Mutating a minibinder against a YidB family protein

Target, a YidB family protein from Betaproteobacteria: MSFFDDALNLVKNQVSDESGTQSGVIGAIGELLNNSETGGLAGLVSKLQQGGLGEAVNSWVGTGNNQSVTASALQAALGSETVQALASKVGISPEMLSTGLAQMLPNAVDQLTPNGEVPSGDLLSQGMSMLQSKLFG

Starting binder, 65 residues: SRKKRVQEIINKYYLYLVWMKFKYERELEEAEKAGDKKLAKEIERKFKRMFRESHKRYLKKLKSQ

Structure prediction before any mutation:
Amino acid sequence: MSFFDDALNLVKNQVSDESGTQSGVIGAIGELLNNSETGGLAGLVSKLQQGGLGEAVNSWVGTGNNQSVTASALQAALGSETVQALASKVGISPEMLSTGLAQMLPNAVDQLTPNGEVPSGDLLSQGMSMLQSKLFG
Amino acid sequence: SRKKRVQEIINKYYLYLVWMKFKYERELEEAEKAGDKKLAKEIERKFKRMFRESHKRYLKKLKSQ
Repeated sequence: MSFFDDALNLVKNQVSDESGTQSGVIGAIGELLNNSETGGLAGLVSKLQQGGLGEAVNSWVGTGNNQSVTASALQAALGSETVQALASKVGISPEMLSTGLAQMLPNAVDQLTPNGEVPSGDLLSQGMSMLQSKLFG
Repeated sequence: SRKKRVQEIINKYYLYLVWMKFKYERELEEAEKAGDKKLAKEIERKFKRMFRESHKRYLKKLKSQ
């Protein structure tokens, strides 16, 4: 049991339901985009392409309108074991994670590729710095 | 309102902790894959310190509302 789990549980109990679910989904997106095994954004794109979501993912990286995906299609593309592991890490159900990813992942990828290009640097460190600035600044 | 500002601070801090947990787990995994037990301990100490410092700032931010 990591020392983070106790802290997260205490704060999660005070988070509103809508914001807590969204924060968990955004956290899972951060894990997907910065996991060394997946190769970051490029690895996530490849995994979704292998799962049959290539056109949707390409629309998210591009400069046009984002194609939507269903929660079930996204879960099939990522794999149920991956979704279950991520859901456990962020403290929400696999169903809530799949639904939230379908709703938020297209915009998150689009925002992380503002010119159709993957930004340089560590996305987790950049996200933490932005949150720290918004929280304390 | 004060209630909304406090709730926003709580929600943002929760997200910050989630991202900190993921960064810690990523760094620890890399150290363990390399078999570098000394680095793994340094990483744990770094993130415990980072958490303690962030938590102090969080509590001060809540009190100032």

The site was a largely helical, hydrophobic surface. The binder's first helix lay against target F4, L8, V11, I26, L124, M128, L131 and L135, with target D5 and D122 offering charged partners. Its second helix reached target F3, F4, A7 and F136. All structures and binding effects described here were computed, not measured. Each mutant was compared with the parent sequence, meaning the best design up to that point.

Mutant 1. I9V shortened a binder side chain that rested on target L135. Against the parent sequence, it likely tied on binding. Valine still reached L135, so the missing methyl group appeared to matter little. I9 was retained.

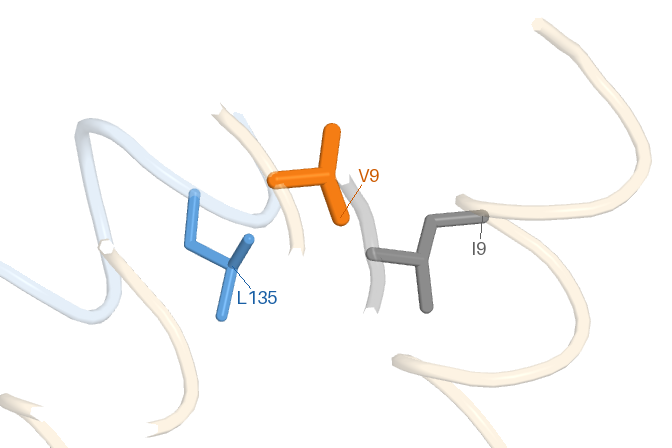
I9V beside target L135, with the old side chain in gray, the new one in orange and target residues in blue. The close-ups each come from a single predicted structure, whose polar contacts are dashed; the discussion ignores those that don't recur across predictions.

Mutant 2. F22D replaced a ring that lay against target G27, E31, V90 and L124. With this mutation, predicted binding went down. No reliable bound arrangement emerged. Aspartate may have been a poor fit because it removed a broad nonpolar surface and put a negative charge near target E31. F22 stayed.

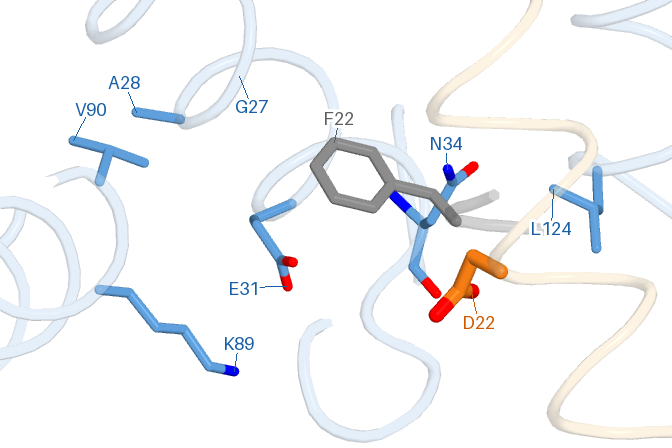
F22D with nearby target residues, including G27, E31, V90 and L124.

Mutant 3. W19L removed a large ring that spanned target I26, G30, L124, G127 and L131. The mutant's predicted grip was tighter than before. Leucine touched only target G127, while binder N11 gained target I26 and binder K12 gained target L135. Some contacts were lost, including the salt bridge from binder K21 to target D5. The contacts alone did not explain the gain, though a smaller side chain may have let the helix settle better. W19L was carried forward.

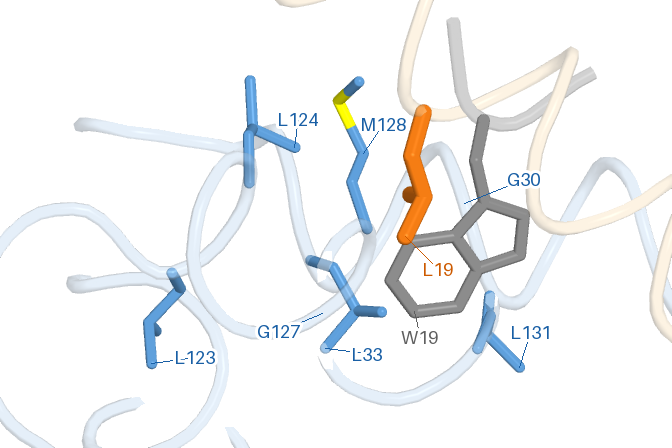
W19L among target residues including G30, L124, G127 and L131.

Mutant 4. L15F enlarged a residue that touched target I26 and L131. The change was predicted to help binding. Phenylalanine kept both partners and extended to target I29 and L33, probably filling a hydrophobic recess that leucine had only partly occupied. L15F joined the parent sequence.

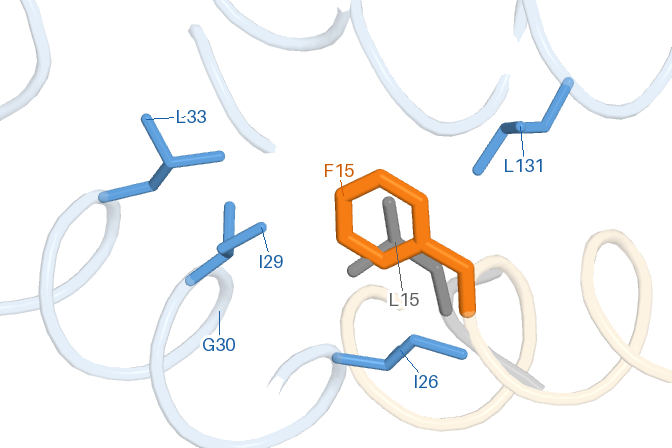
L15F with target I26, I29, G30, L33 and L131.

Mutant 5. Y13L/Y16L exchanged two tyrosines, Y13 on target V11 and L135, and Y16 on target M128 and L131. This binder was computed to bind more weakly than the parent sequence. The leucines kept those partners, and L16 added target Q132, but binder K12 lost target K134 and L135. Flat rings may have covered this surface better, although neither mutation could be blamed individually. Both tyrosines stayed.

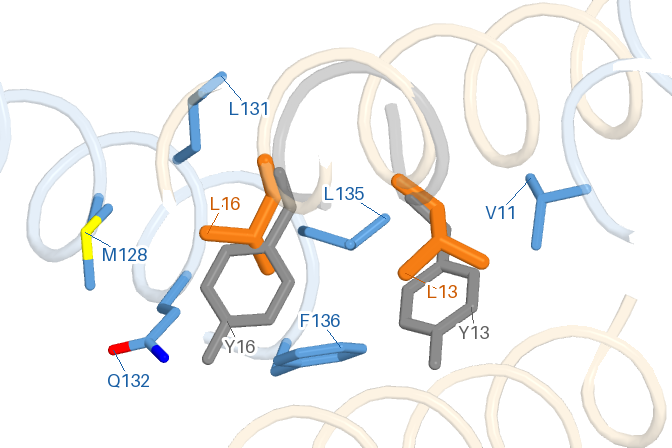
Y13L/Y16L with target V11, M128, L131, Q132, L135 and F136.

Mutant 6. K23Y replaced a lysine that formed a salt bridge with target D122, hydrogen bonded to S125 and lay along L124 and M128. The binding outlook was likely negative. Tyrosine touched target L124, S125 and M128 but made neither polar interaction. Binder R26 picked up a salt bridge to D122 while losing its hydrogen bond to the target N34 backbone, apparently an inadequate exchange. K23 was kept.

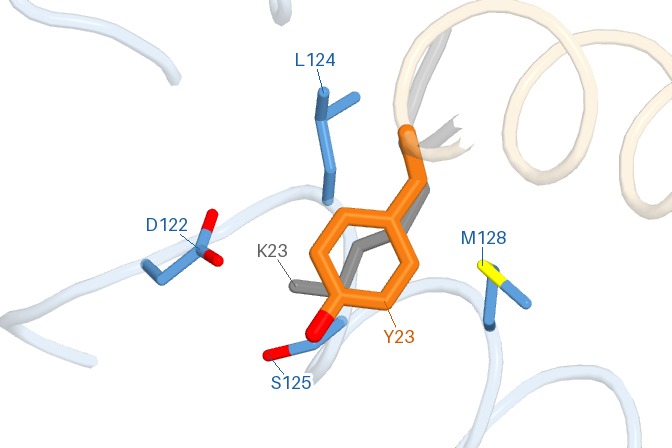
K23Y with target D122, L124, S125 and M128.

Mutant 7. I10Y/V18T changed I10, which touched target Q14 and V15, and V18, which only grazed target L8, I26, G27 and G30. Against the parent sequence, the pair likely won on binding. Y10 lay across target V11, V15, S19 and S23 and hydrogen bonded to S23, while T18 remained marginal. Binder F15 also reached target A108. A ring with a hydroxyl plausibly suited this partly polar patch, but the two mutations were not separated. Both were carried forward.

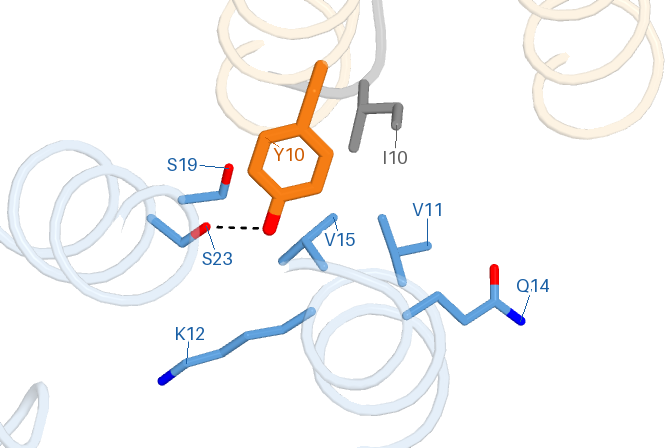
I10Y with target V11, K12, Q14, V15, S19 and S23.

Mutant 8. K23Y was made in the updated parent sequence, where the lysine still bonded to target D122 and S125 and touched L124 and M128. Predicted binding went down sharply. Tyrosine retained only L124 and M128, and binder Q7 lost hydrogen bonds to target S19 and Q22. Losing the lysine's polar interactions again seemed costly, and the distant changes suggested a wider shift in fit. The mutation was dropped.

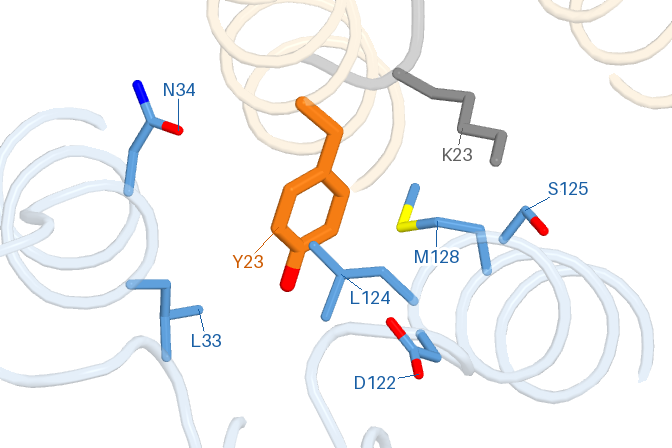
K23Y with target L33, N34, D122, L124, S125 and M128.

Mutant 9. F15E/F22K/K61F altered three binder positions. F15 sat among target I26, I29, L33, A108, L112 and L131; F22 touched target G30, E31, N34 and L124; and K61 hydrogen bonded to the target L135 backbone. The modelled grip was far looser than before. The complex could not be placed with confidence. Burying glutamate in the hydrophobic recess was a plausible cause, but the loss of the F22 ring or the K61 bond could also have contributed. None was kept.

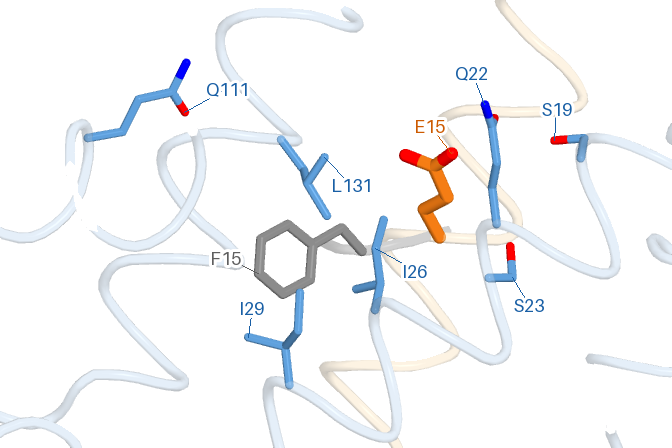
F15E with surrounding target residues, including I26, I29 and L131.

Mutant 10. T18I put a larger, nonpolar side chain where threonine just brushed target L8, I26, G27 and G30. The change was predicted to hurt binding. Isoleucine made firmer contact with target I26, but binder F15 lost target A108. The extra bulk may have nudged the helix out of its preferred position, though the contacts gave no clear explanation. T18 stayed.

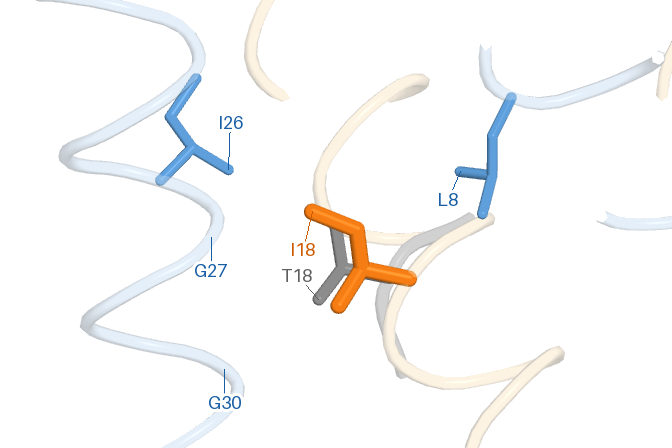
T18I with target L8, I26, G27 and G30.

Mutant 11. L17V/Y24F/H55Y changed L17, on target L8; Y24, on target F3 and F4; and H55, which scarcely reached target V11. This binder was computed to bind more strongly than the parent sequence. V17 touched target F4 and L8, F24 kept only F4, and Y55 covered target L10, V11 and Q14 with a hydrogen bond to Q14. Binder Y10 lost its hydrogen bond to target S23. Closer engagement of the second helix was a reasonable explanation, but no mutant isolated H55Y. All three were carried forward.

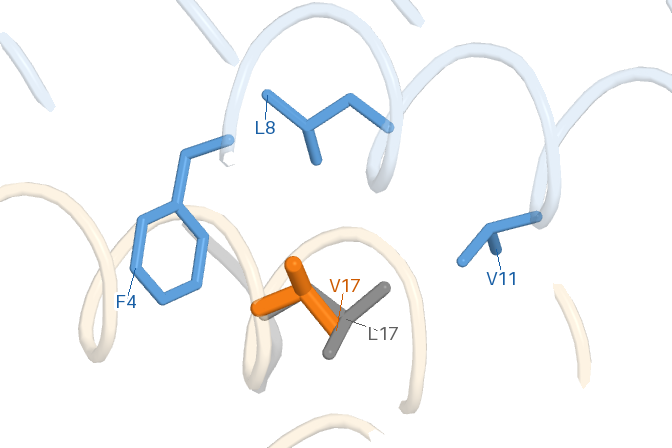
L17V with target F4, L8 and V11.

Mutant 12. K23Y was made in this new background, with the lysine still bonded to target D122 and S125 and resting on L124 and M128. The binding outlook was likely negative. Tyrosine touched target L124, S125 and M128, and binder R26 again traded its bond to the target N34 backbone for a salt bridge to D122. Across these backgrounds, a neutral ring seemed unable to replace the lysine's charge and hydrogen bond. K23 remained.

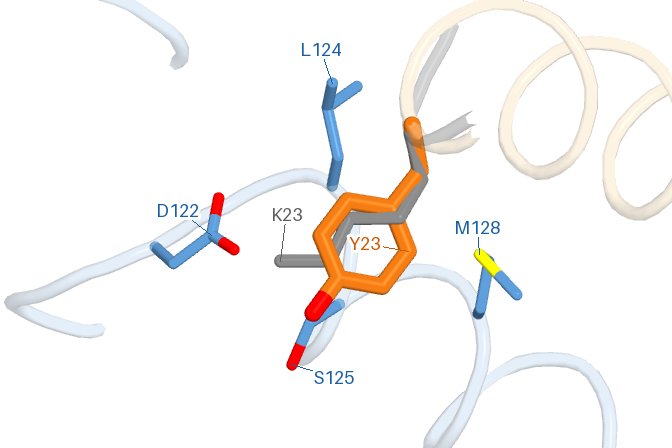
K23Y beside target D122, L124, S125 and M128.

Mutant 13. Y16R/M20F/F22Q replaced Y16, on target M128, L131 and Q132; M20, on target F4 and M128; and F22, on target G30, E31, N34 and L124. Against the parent sequence, it likely lost on binding by a wide margin. No dependable binding mode was found. Arginine brought charge to a mostly nonpolar patch, phenylalanine replaced a flexible chain with a rigid ring, and glutamine removed an aromatic surface. Any of these could have been responsible, and all were discarded.

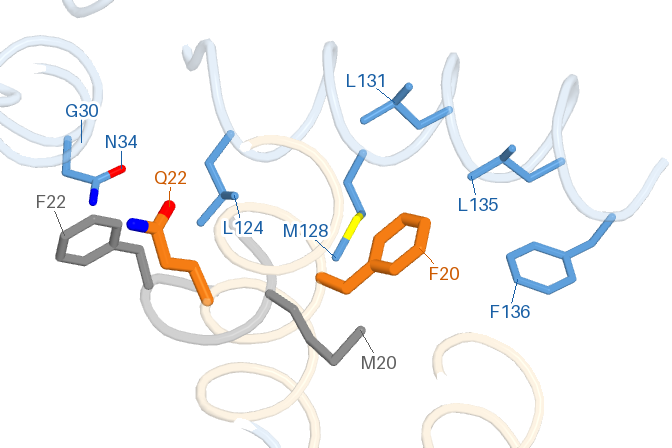
M20F/F22Q with target residues including G30, N34, L124 and M128.

Mutant 14. Y10I/F15L restored two starting residues. Y10 had touched target V11, K12 and V15 and hydrogen bonded to D17, while F15 occupied the recess around target I26, L33 and L131. With these reversions, predicted binding went down. I10 touched only target Q14 and V15, and L15 kept target I26, I29 and L131 but lost L33, A108 and L112. This agreed with the benefit inferred for F15 in mutant 4, although the share due to position 10 remained unknown. Both rings were retained.

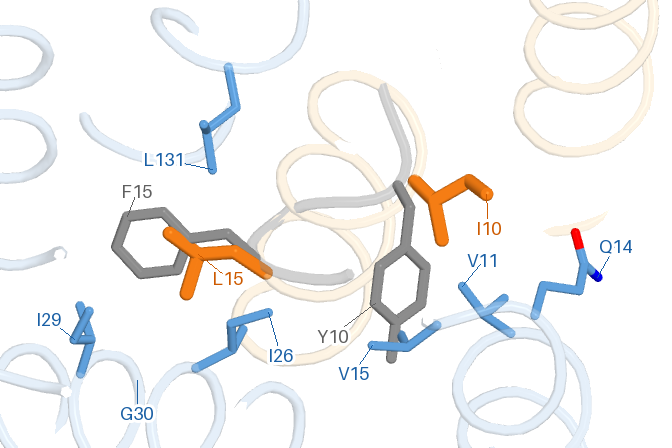
Y10I/F15L with target residues including V11, Q14, V15, I26, I29 and L131.

Mutant 15. K12L/Y13F changed binder K12, which lay along target L131, K134 and L135, and Y13, on target V11, L135 and F136. The predicted grip was about as tight as before. L12 kept target K134 and L135, and F13 kept all the tyrosine's partners. Barring offsetting effects, neither the charge nor the hydroxyl seemed important. The parent sequence was unchanged.

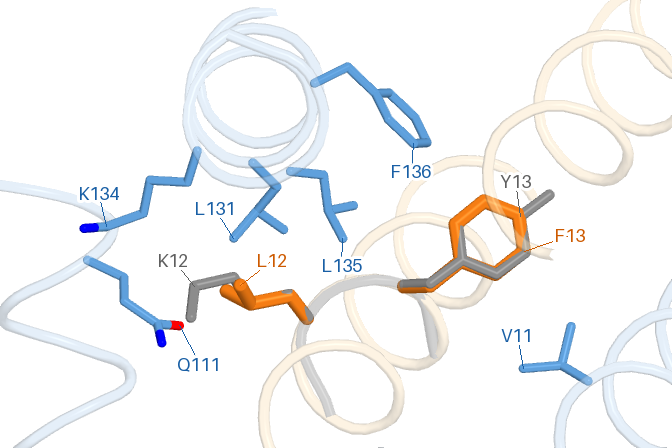
K12L/Y13F with target residues including V11, L131, K134, L135 and F136.

Mutant 16. R57K swapped a second-helix residue that rested on target F136. The change was predicted to be roughly neutral for binding. Lysine kept the contact, suggesting that either long, basic side chain could serve. R57 was retained.

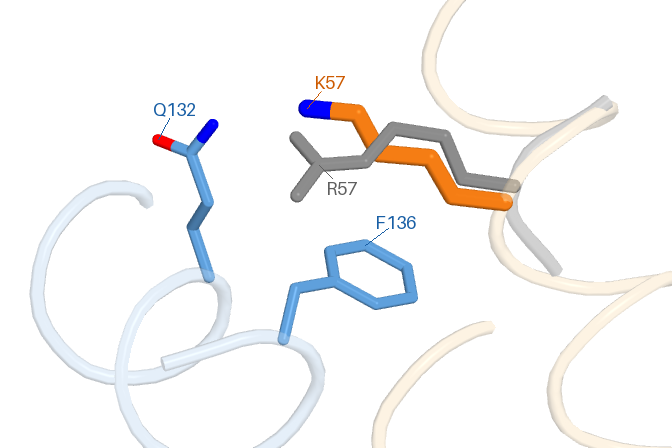
R57K with target Q132 and F136.

The best design was mutant 11, which carried I10Y/L15F/L17V/V18T/W19L/Y24F/H55Y relative to the start. Its modelled interface was confident, and its predicted binding was far better than that of the starting binder.

Final binder: SRKKRVQEIYNKYYFYVTLMKFKFERELEEAEKAGDKKLAKEIERKFKRMFRESYKRYLKKLKSQ

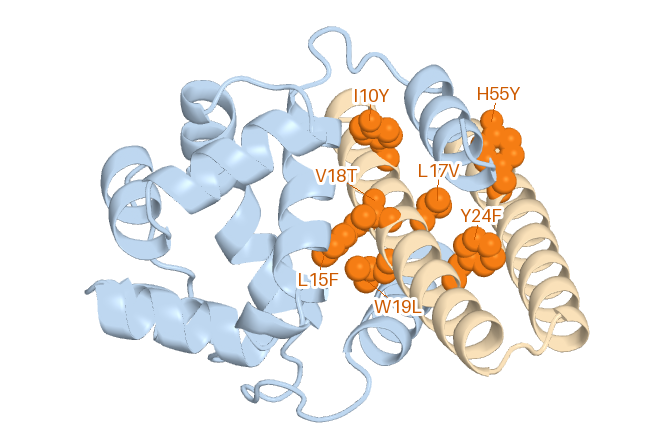
The final complex, with the target in pale blue, the binder in pale orange and side chains that differ from the start as orange spheres.

Overall, the predictions favored a hydrophobic first helix with side chains sized to their surroundings. The clearest preferences came from single mutations. Binder position 15 favored phenylalanine over leucine in the recess lined by target I26, I29, L33 and L131. Position 19, facing target G127, favored leucine over tryptophan, and position 18 favored threonine over the bulkier isoleucine. Position 23 favored lysine, which paired with target D122 and S125. Position 22 favored phenylalanine near target L124: every mutant with a polar or charged residue there lost a well-defined complex, though only aspartate was tested alone.

Combined mutations gave less certain support to tyrosines at binder positions 10 and 55, near target V11, to V17 and F24 against target F4, and to keeping rings at 13 and 16 over target L135 and M128. Conservative swaps at binder positions 9, 13 and 57 appeared tolerated, as did leucine at 12. The predictions argued against adding charge to the hydrophobic face, adding bulk at 18 or 19, and trading the K23 salt bridge for an aromatic ring.